Nanobody mutations against an HTH crp-type domain-containing protein

Target, an HTH crp-type domain-containing protein from Streptomycetaceae: MMLYSSTALWSILPDLDLPPATMRVLARLQSVQQPGGLIVESQVDMAGALGLSQVTVSRSMRTLRERNLVIGPRGAKRLHPLIAGYASSEDYERAAIEAVRRDDIPDITVPLYVQPPPRVGHAPPLSAVS

Starting nanobody, numbered sequentially along the chain: QVQLQQSGGGLVQAGGSLRLSCAASGRTGSILATGWFRQAPGKEREFVGGIRRIISSTTYADSVRGRFTISRDDAKATVYLQMNSLKPEDTAVYYCATSNRFRGYYNPSDYDIWGQGTQVTVSS

Co-folded model of the target and the binder:
């Protein structure tokens, strides 16, 4: 099925600072979504498709929910309206307007800081002084 | 993180125009919204207008709608406030602020990083 999708996810993805497994789970959700971001694939099936443990998928889904990239109750989970795919551009525009106006649609945020990459066997980083 | 540098304020006659700039540096990819606020002496800081990154929408306070325009230059990581048909009641210190949240356009508490402020004075 062909879906209309905006570039919104791609515009923020570099700065979301998602763990690699979480990025793979997010990409899977994008590929298997039904119109409006609806996700019917189980975590068990997703884990099998990605070659990940069920614990890793569950942890990844928790991260995506904490960032409001996945919303809705467990039985009706979906991608956030701003990053979901739709049958038409008109459907996207309607969903984007609703995401701005409705308080019951959670907000998307980008972290204010990025955790530094791990150092190989090093002591904690030195503090900046100036 | 993100630093904001404002420019473009000053003194102008009623009916005149002025353009304010808000240049961002640092981790500018974290900016999902930029807002303009103003504060006149003895008054609370009030929302002037804002621009969202993801859907590129602009919103304005009723008092400035039709006179002020917000635009964004992504290459310069800069947001502009074009102020036309200025009135003495527009006199205030103007602040830009940025948010890592998609919503929360109107409340100062939804903005994390603030510019230093610039005085705009409109004389009769």
């Amino acid at each position: 099925m062909m879906l209309y999708s905006s570039t919104a996810l791609w515009s923020i993805l570099p700065d979301l600072d998602l763990p690699p497994a979480t990025m793979r789970v997010l990409a899977r959700l994008q590929s298997v979504q039904q119109p409006g971001g609806l996700i019917v694939e189980s975590q068990v099936d997703m884990a099998g498709a990605l070659g990940l443990s069920q614990v890793t998928v569950s942890r990844s889904m928790r991260t995506l929910r904490e960032r409001n990239l996945v919303i809705g109750p467990r039985g009706a989970k979906r991608l956030h309206p701003l990053i979901a795919g739709y049958a038409s551009s008109e459907d996207y525009e309607r969903a984007a307007i609703e995401a701005v106006r409705r308080d019951d649609i959670p907000d998307i945020t980008v972290p204010l800081y990025v955790q530094p990459p791990p150092r190989v066997g090093h002591a904690p980083p030195l503090s900046a002084v100036s | 993180q993100v630093q904001l540098q404002q420019s473009g304020g000053g003194l102008v006659q009623a009916g005149g125009s002025l353009r304010l700039s808000c240049a961002a540096s640092g981790r500018t990819g974290s900016i999902l919204a930029t807002g303009w606020f103003r504060q006149a002496p003895g008054k609370e800081r009030e929302f002037v207008g804002g621009i969202r990154r993801i859907i590129s929408s602009t919103t304005y306070a009723d008092s400035v709608r039709g006179r002020f325009t917000i635009s964004r230059d992504d290459a310069k990581a800069t947001v502009y406030l074009q102020m036309n048909s200025l009135k003495p009641e527009d006199t205030a210190v103007y602040y830009c602020a940025t948010s890592n949240r998609f919503r929360g356009y109107y409340n100062p508490s939804d903005y994390d990083i603030w510019g230093q402020g610039t005085q705009v004075t409109v004389s009769s």

All structures and effects on binding described here came from computed models of the complex, and none was measured.

Design 1. The starting nanobody received G29R, R52E, I55V and R103Y, and was predicted to bind far worse. Its R103, in CDR3, had hydrogen-bonded to the backbone of target A99, R102 and I105, and its R52 had rested against target V100, while G29 and I55 only grazed the surface. The mutant could not be placed reliably. Loss of the arginine hydrogen bonds was a plausible cause, but the four effects could not be separated.

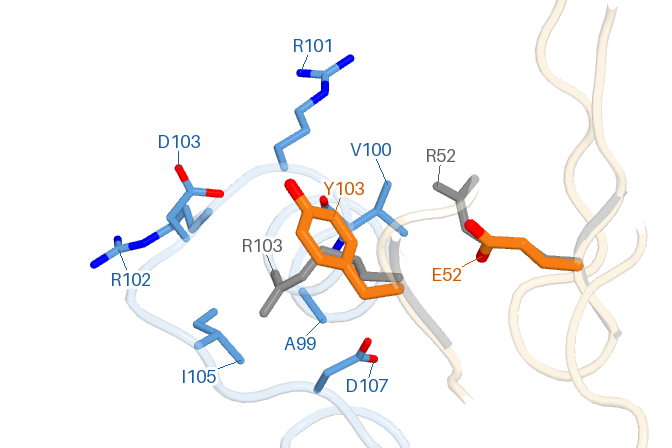
R103Y and R52E overlaid on the earlier pose near target A99, V100, R102 and I105, with old side chains in gray, new ones in orange and target residues in blue. Dashes in these pictures mark polar contacts in a single prediction; the discussion ignores those that don't recur across predictions.

Design 2. The CDR2 mutation I54E ranked far worse than the starting nanobody, which remained the current lead. The isoleucine had packed against A8 and I12 on a target helix, and with glutamate no dependable binding mode emerged. Burying a carboxylate against nonpolar side chains strips it of water without supplying a partner, which probably accounted for the loss.

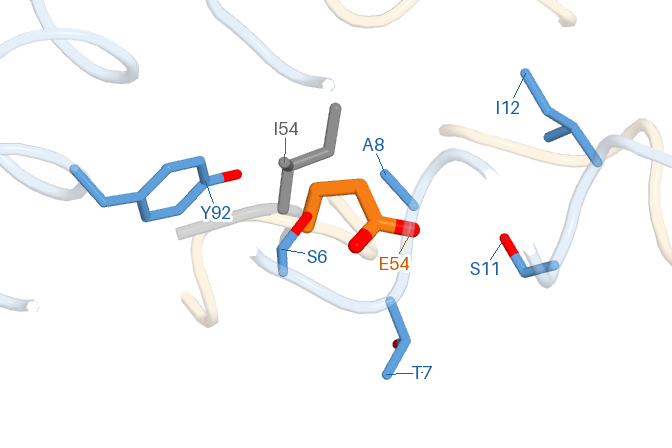
I54E beside target A8, S11 and I12.

Design 3. With F102Y, the nanobody was expected to be a weaker binder. Its F102 had lain against target L82 and V100, with its backbone hydrogen-bonded to target D107 and I108. Tyrosine adds only a hydroxyl, yet the modelled complex became uncertain, suggesting that this hydrophobic site had little room for a longer, polar ring tip.

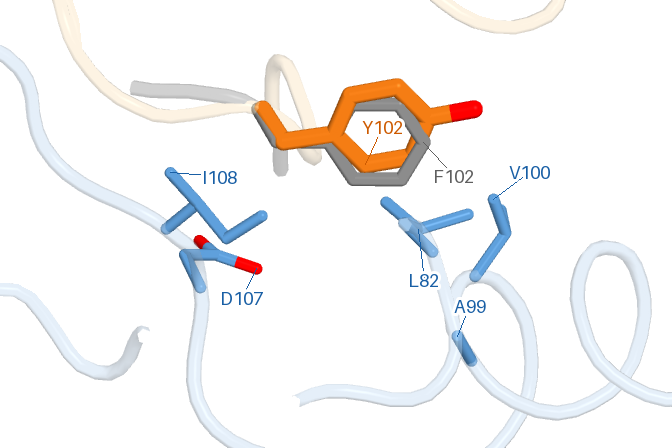
F102Y among target L82, V100, D107 and I108.

Design 4. The combination of S30Y, I55W, N100V and R103N ranked far worse than the current lead. Binder N100 had paired backbone to backbone with target V110, also hydrogen-bonded to it through its side chain, and touched target L112. Valine cannot make that side-chain bond, asparagine lacks the reach of R103, and bulky rings replaced the lightly engaged S30 and I55. No credible pose was found to show which of these mattered.

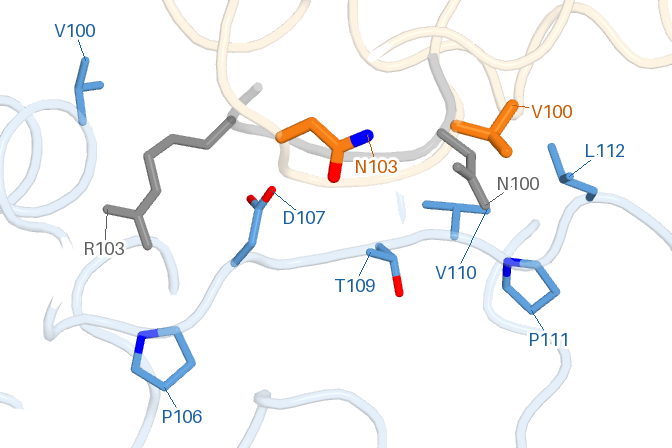
R103N and N100V superimposed on the earlier pose, with target D107, V110 and L112.

Design 5. R27Q, in CDR1, was predicted to bind about as well as the current lead and was not carried forward. The arginine had hydrogen-bonded to the backbone of target D15 and P111 and leaned on D15 and V114. Glutamine bonded to the backbone of target P111 and Y113 and lay against L112. Elsewhere, binder N100 and D112 lost their packing on target V110 and L112, respectively. Gains and losses apparently cancelled.

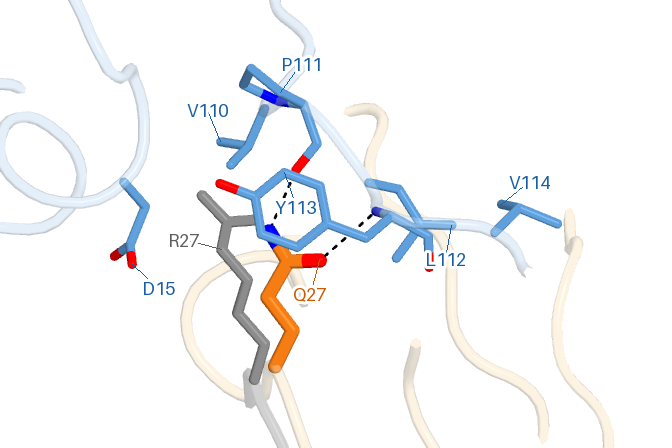
R27Q with target D15, P111, L112 and Y113.

Design 6. The mutation G29P ranked worse. Glycine had only brushed target D15 and V110, so lost contacts hardly explained the result, and the mutant's position on the target was unresolved. Proline restricts the backbone and removes its amide hydrogen, so CDR1 may have needed a conformation that glycine adopts more easily.

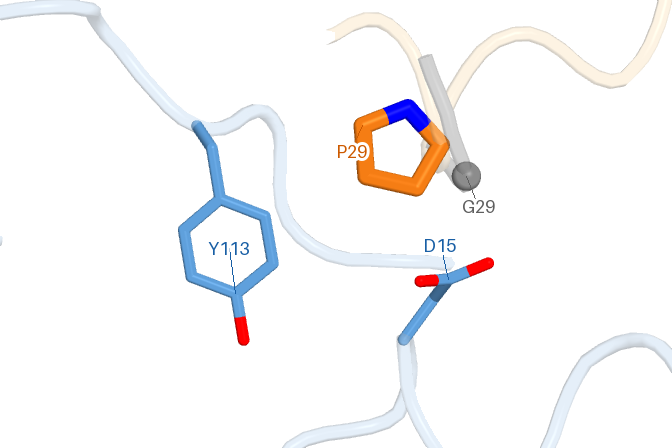
G29P near target D15 and Y113.

Design 7. Together, R27K, G29H, F102W and R103I gave what was expected to be a far weaker binder, with no trustworthy model of its complex. Tryptophan enlarged the ring that had fitted against target L82 and V100, and isoleucine removed the group that had hydrogen-bonded to the backbone around target R102. Either could have been costly, as could the accompanying CDR1 mutations.

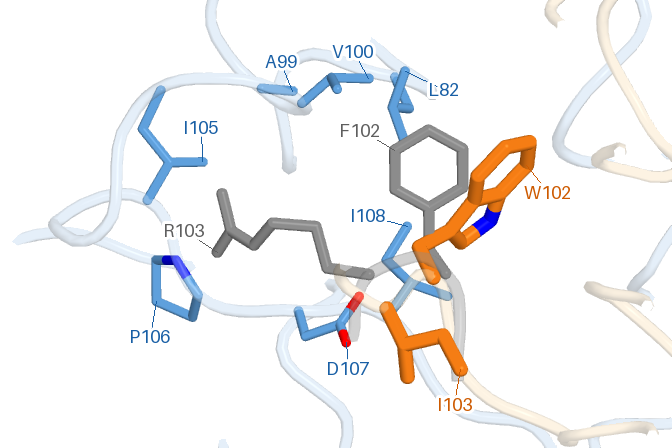
F102W and R103I laid onto the earlier pose, with target L82, V100, I105 and D107.

Design 8. A design carrying S30I, R53K, I54T and I55F was predicted to bind worse. Binder R53 had donated a hydrogen bond to the backbone of target S11, next to the contact of I54 with target A8 and I12. Threonine offered that patch less hydrophobic surface, lysine shortened the donor, and positions 30 and 55 gained bulk. The placement was too doubtful to single out a cause.

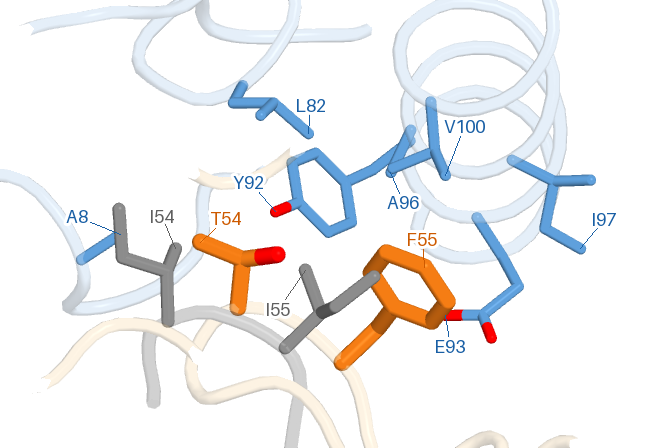
I55F and I54T with target A8, L82, Y92 and A96.

Design 9. S30L, R53Y, R101G and F102H, introduced together, ranked worse and yielded no well-defined complex. Glycine deleted the binder side chain that had rested on target T109, while histidine put a smaller, more polar ring where phenylalanine had met target L82 and V100. The arginine that had bonded to target S11 was also gone. Poorer CDR3 packing was one possible explanation.

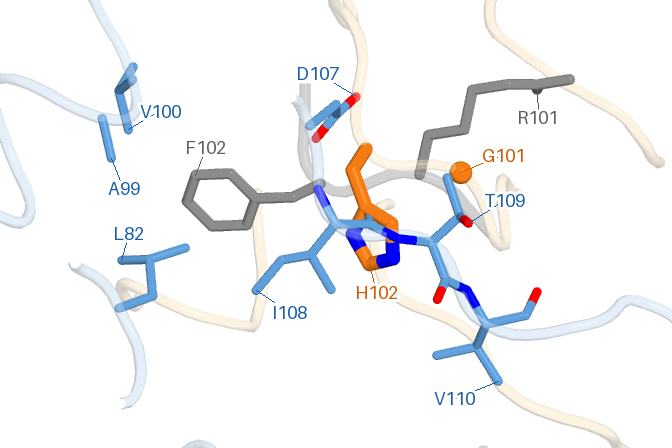
F102H and R101G overlaid on the earlier pose, with target L82, V100, I108 and T109.

Design 10. R27H ranked about level with the current lead, which was retained. Histidine gave up the arginine's hydrogen bonds to target D15 and P111 and made only glancing contact with P111. Meanwhile, binder R53 formed a salt bridge with target D15. That pairing may have compensated, or the contacts of position 27 may have contributed little to begin with.

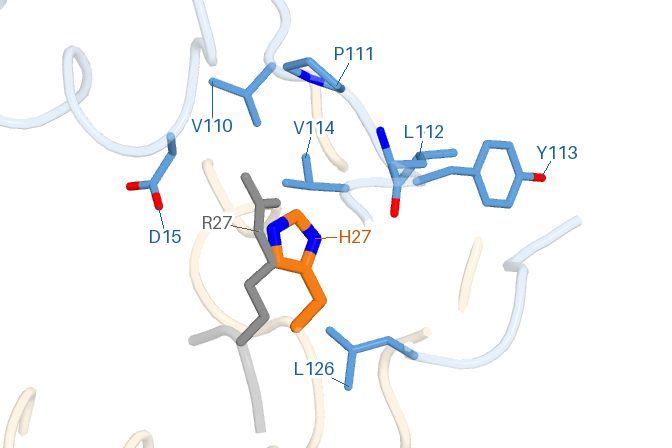
R27H near target D15, P111 and V114.

Design 11. The CDR3 mutation D112N was predicted to bind better, and this design became the current lead. Aspartate and asparagine both packed against target L112, but binder R101 now formed a salt bridge with target D107, while binder N100 lost its packing on target V110. A neutral amide was probably easier to accommodate beside leucine, and removing the negative charge may also have freed R101 to pair with the target.

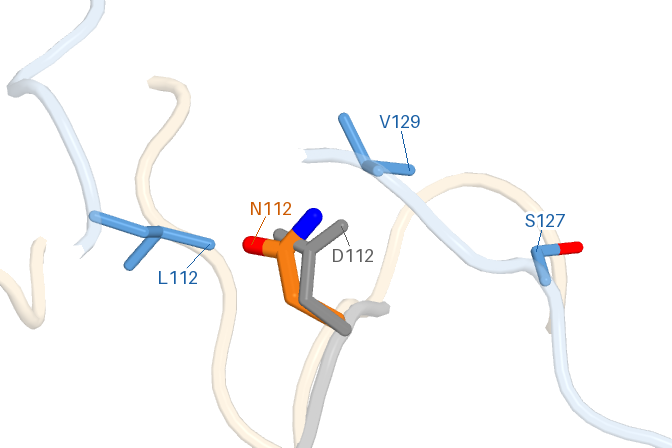
D112N with target L112, S127 and V129, the earlier binder laid onto the new pose.

Design 12. Added to the D112N lead, L32R ranked far worse. Leucine had made a nonpolar contact with target V110. Arginine instead reached the target helix, bonding to the backbone of S11, touching I12 and forming a salt bridge with D15. The nanobody shifted, and despite some new packing by I55, F102 and R103, its R27 and R53 lost their hydrogen bonds to target D15, P111 and S11. The attractive local contacts seemed to have come at the expense of the wider fit.

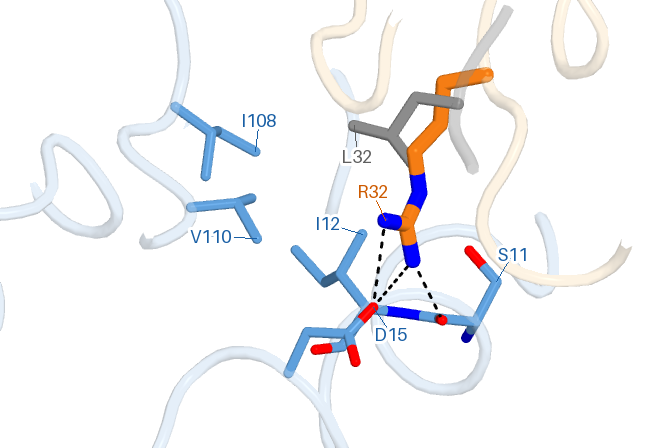
L32R among target S11, I12, D15 and V110.

Design 13. G29R on its own was expected to make the current lead a weaker binder. Where glycine had scarcely met the target, arginine packed against target D15 and formed a salt bridge with it, so the contacts did not explain the decline. Taken with G29P, the result suggested that the loop favored glycine for its flexibility or small size.

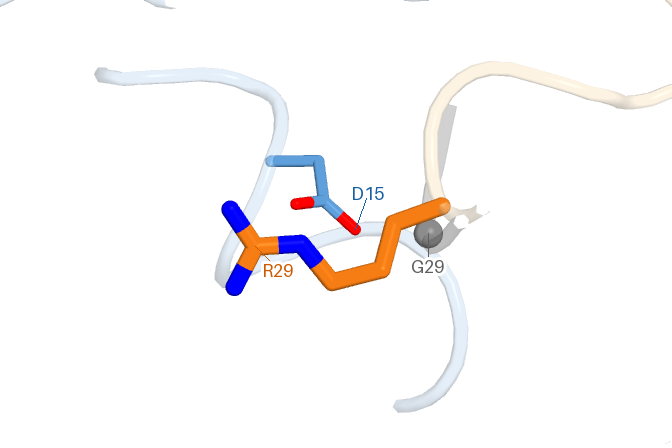
G29R beside target D15.

Design 14. The R103T mutant was predicted to bind far worse. In the current lead, the arginine side chain had hydrogen-bonded to the backbone of target A99, V100, R102 and I105, where a helix gives way to a loop. Carbonyls exposed at the end of a helix make a good site for a positive group. Threonine was presumably too short to reach them, lacked the charge, and left the complex without a settled pose.

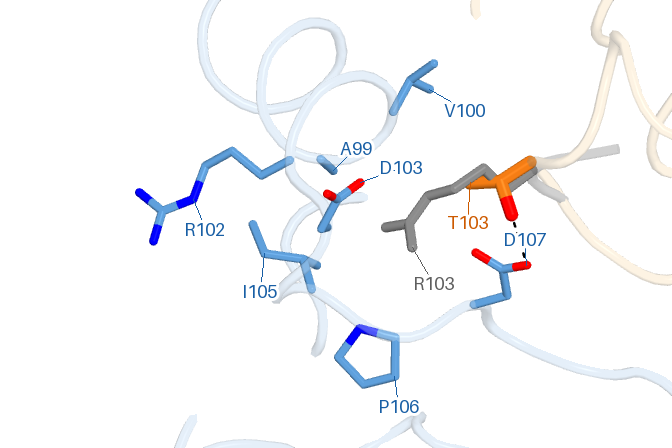
R103T with target A99, V100, R102 and I105.

Design 15. At the same position, R103K ranked better and joined D112N in the current lead. Lysine kept the hydrogen bonds to the backbone of target R102 and I105, as well as the main-chain bond to D107. It gave up those to target A99 and V100 but packed along V100 and D107. Binder S30 and F102 also gained packing on target V110 and I108, respectively. The slimmer side chain apparently delivered the positive charge while allowing a closer fit.

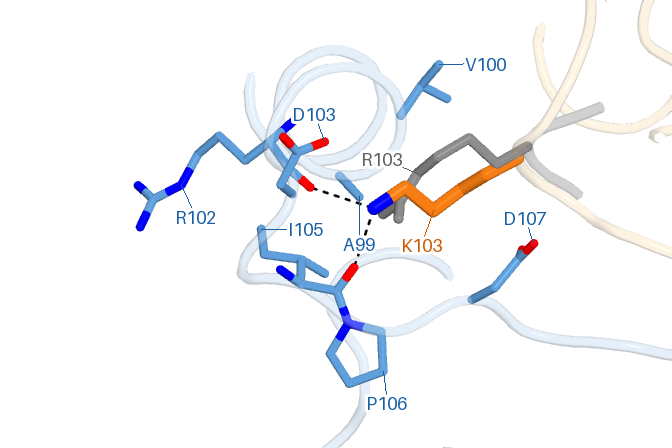
R103K with target V100, R102, I105 and D107.

Design 16. With S30T, R52L, G104A and Y105K, the nanobody was expected to be a stronger binder, and all four mutations were kept. T30 retained serine's contact with target V110 and added D15, while L52 lay on target V100 as arginine had. Position 104 had no persistent contact before or after. Y105 had likewise had none, but K105 packed on target V100, bonded to its backbone and formed a salt bridge with target D103. Contacts also rearranged around binder R27, I54 and F102. Although K105 offered the most visible explanation, its contribution was not isolated.

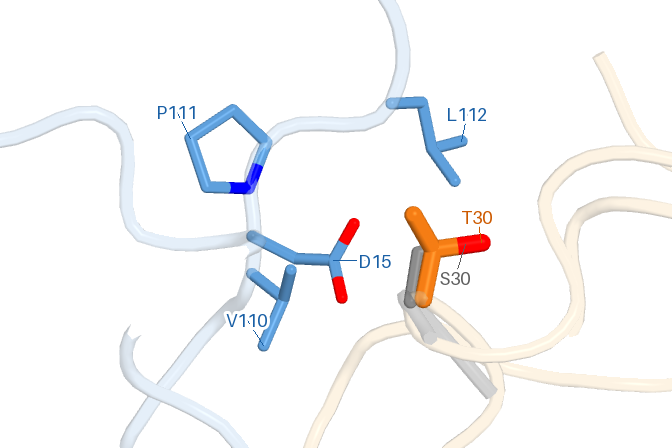
S30T near target D15, V110 and P111.

The best design overall was design 16, which carried S30T, R52L, R103K, G104A, Y105K and D112N. It was predicted to bind far better than the starting nanobody, with moderate confidence in the modelled interface.

Final nanobody: QVQLQQSGGGLVQAGGSLRLSCAASGRTGTILATGWFRQAPGKEREFVGGILRIISSTTYADSVRGRFTISRDDAKATVYLQMNSLKPEDTAVYYCATSNRFKAKYNPSDYNIWGQGTQVTVSS

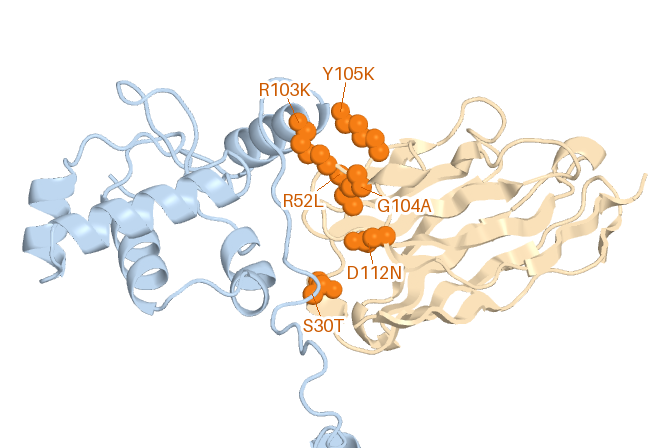
The whole final complex, with the target in pale blue, the binder in pale orange and side chains that differ from the start as orange spheres.

The predictions favored a binder whose CDR3 ran along the target loop from D107 to L112, with binder N100 and F102 pairing backbone to backbone with target V110 and I108. Position 102 was best left as phenylalanine against target L82 and V100. Position 103 called for a long, positive side chain to reach the backbone of target R102 and I105, with lysine preferred to arginine. Asparagine was favored over aspartate at binder position 112, and in the final model binder R101 and K105 paired with target D107 and D103.

Around this core, the models favored nonpolar side chains on nonpolar patches, notably binder I54 on target A8 and I12, and binder L32 on target V110. Position 27 tolerated glutamine or histidine, whereas position 29 fared best as glycine. The predictions argued against charged replacements at binder positions 32 and 54, a hydroxyl on the ring at 102 and a short, neutral residue at 103. They also gave no reward for reaching target D15 with an arginine at 29 or 32, even though each formed a salt bridge.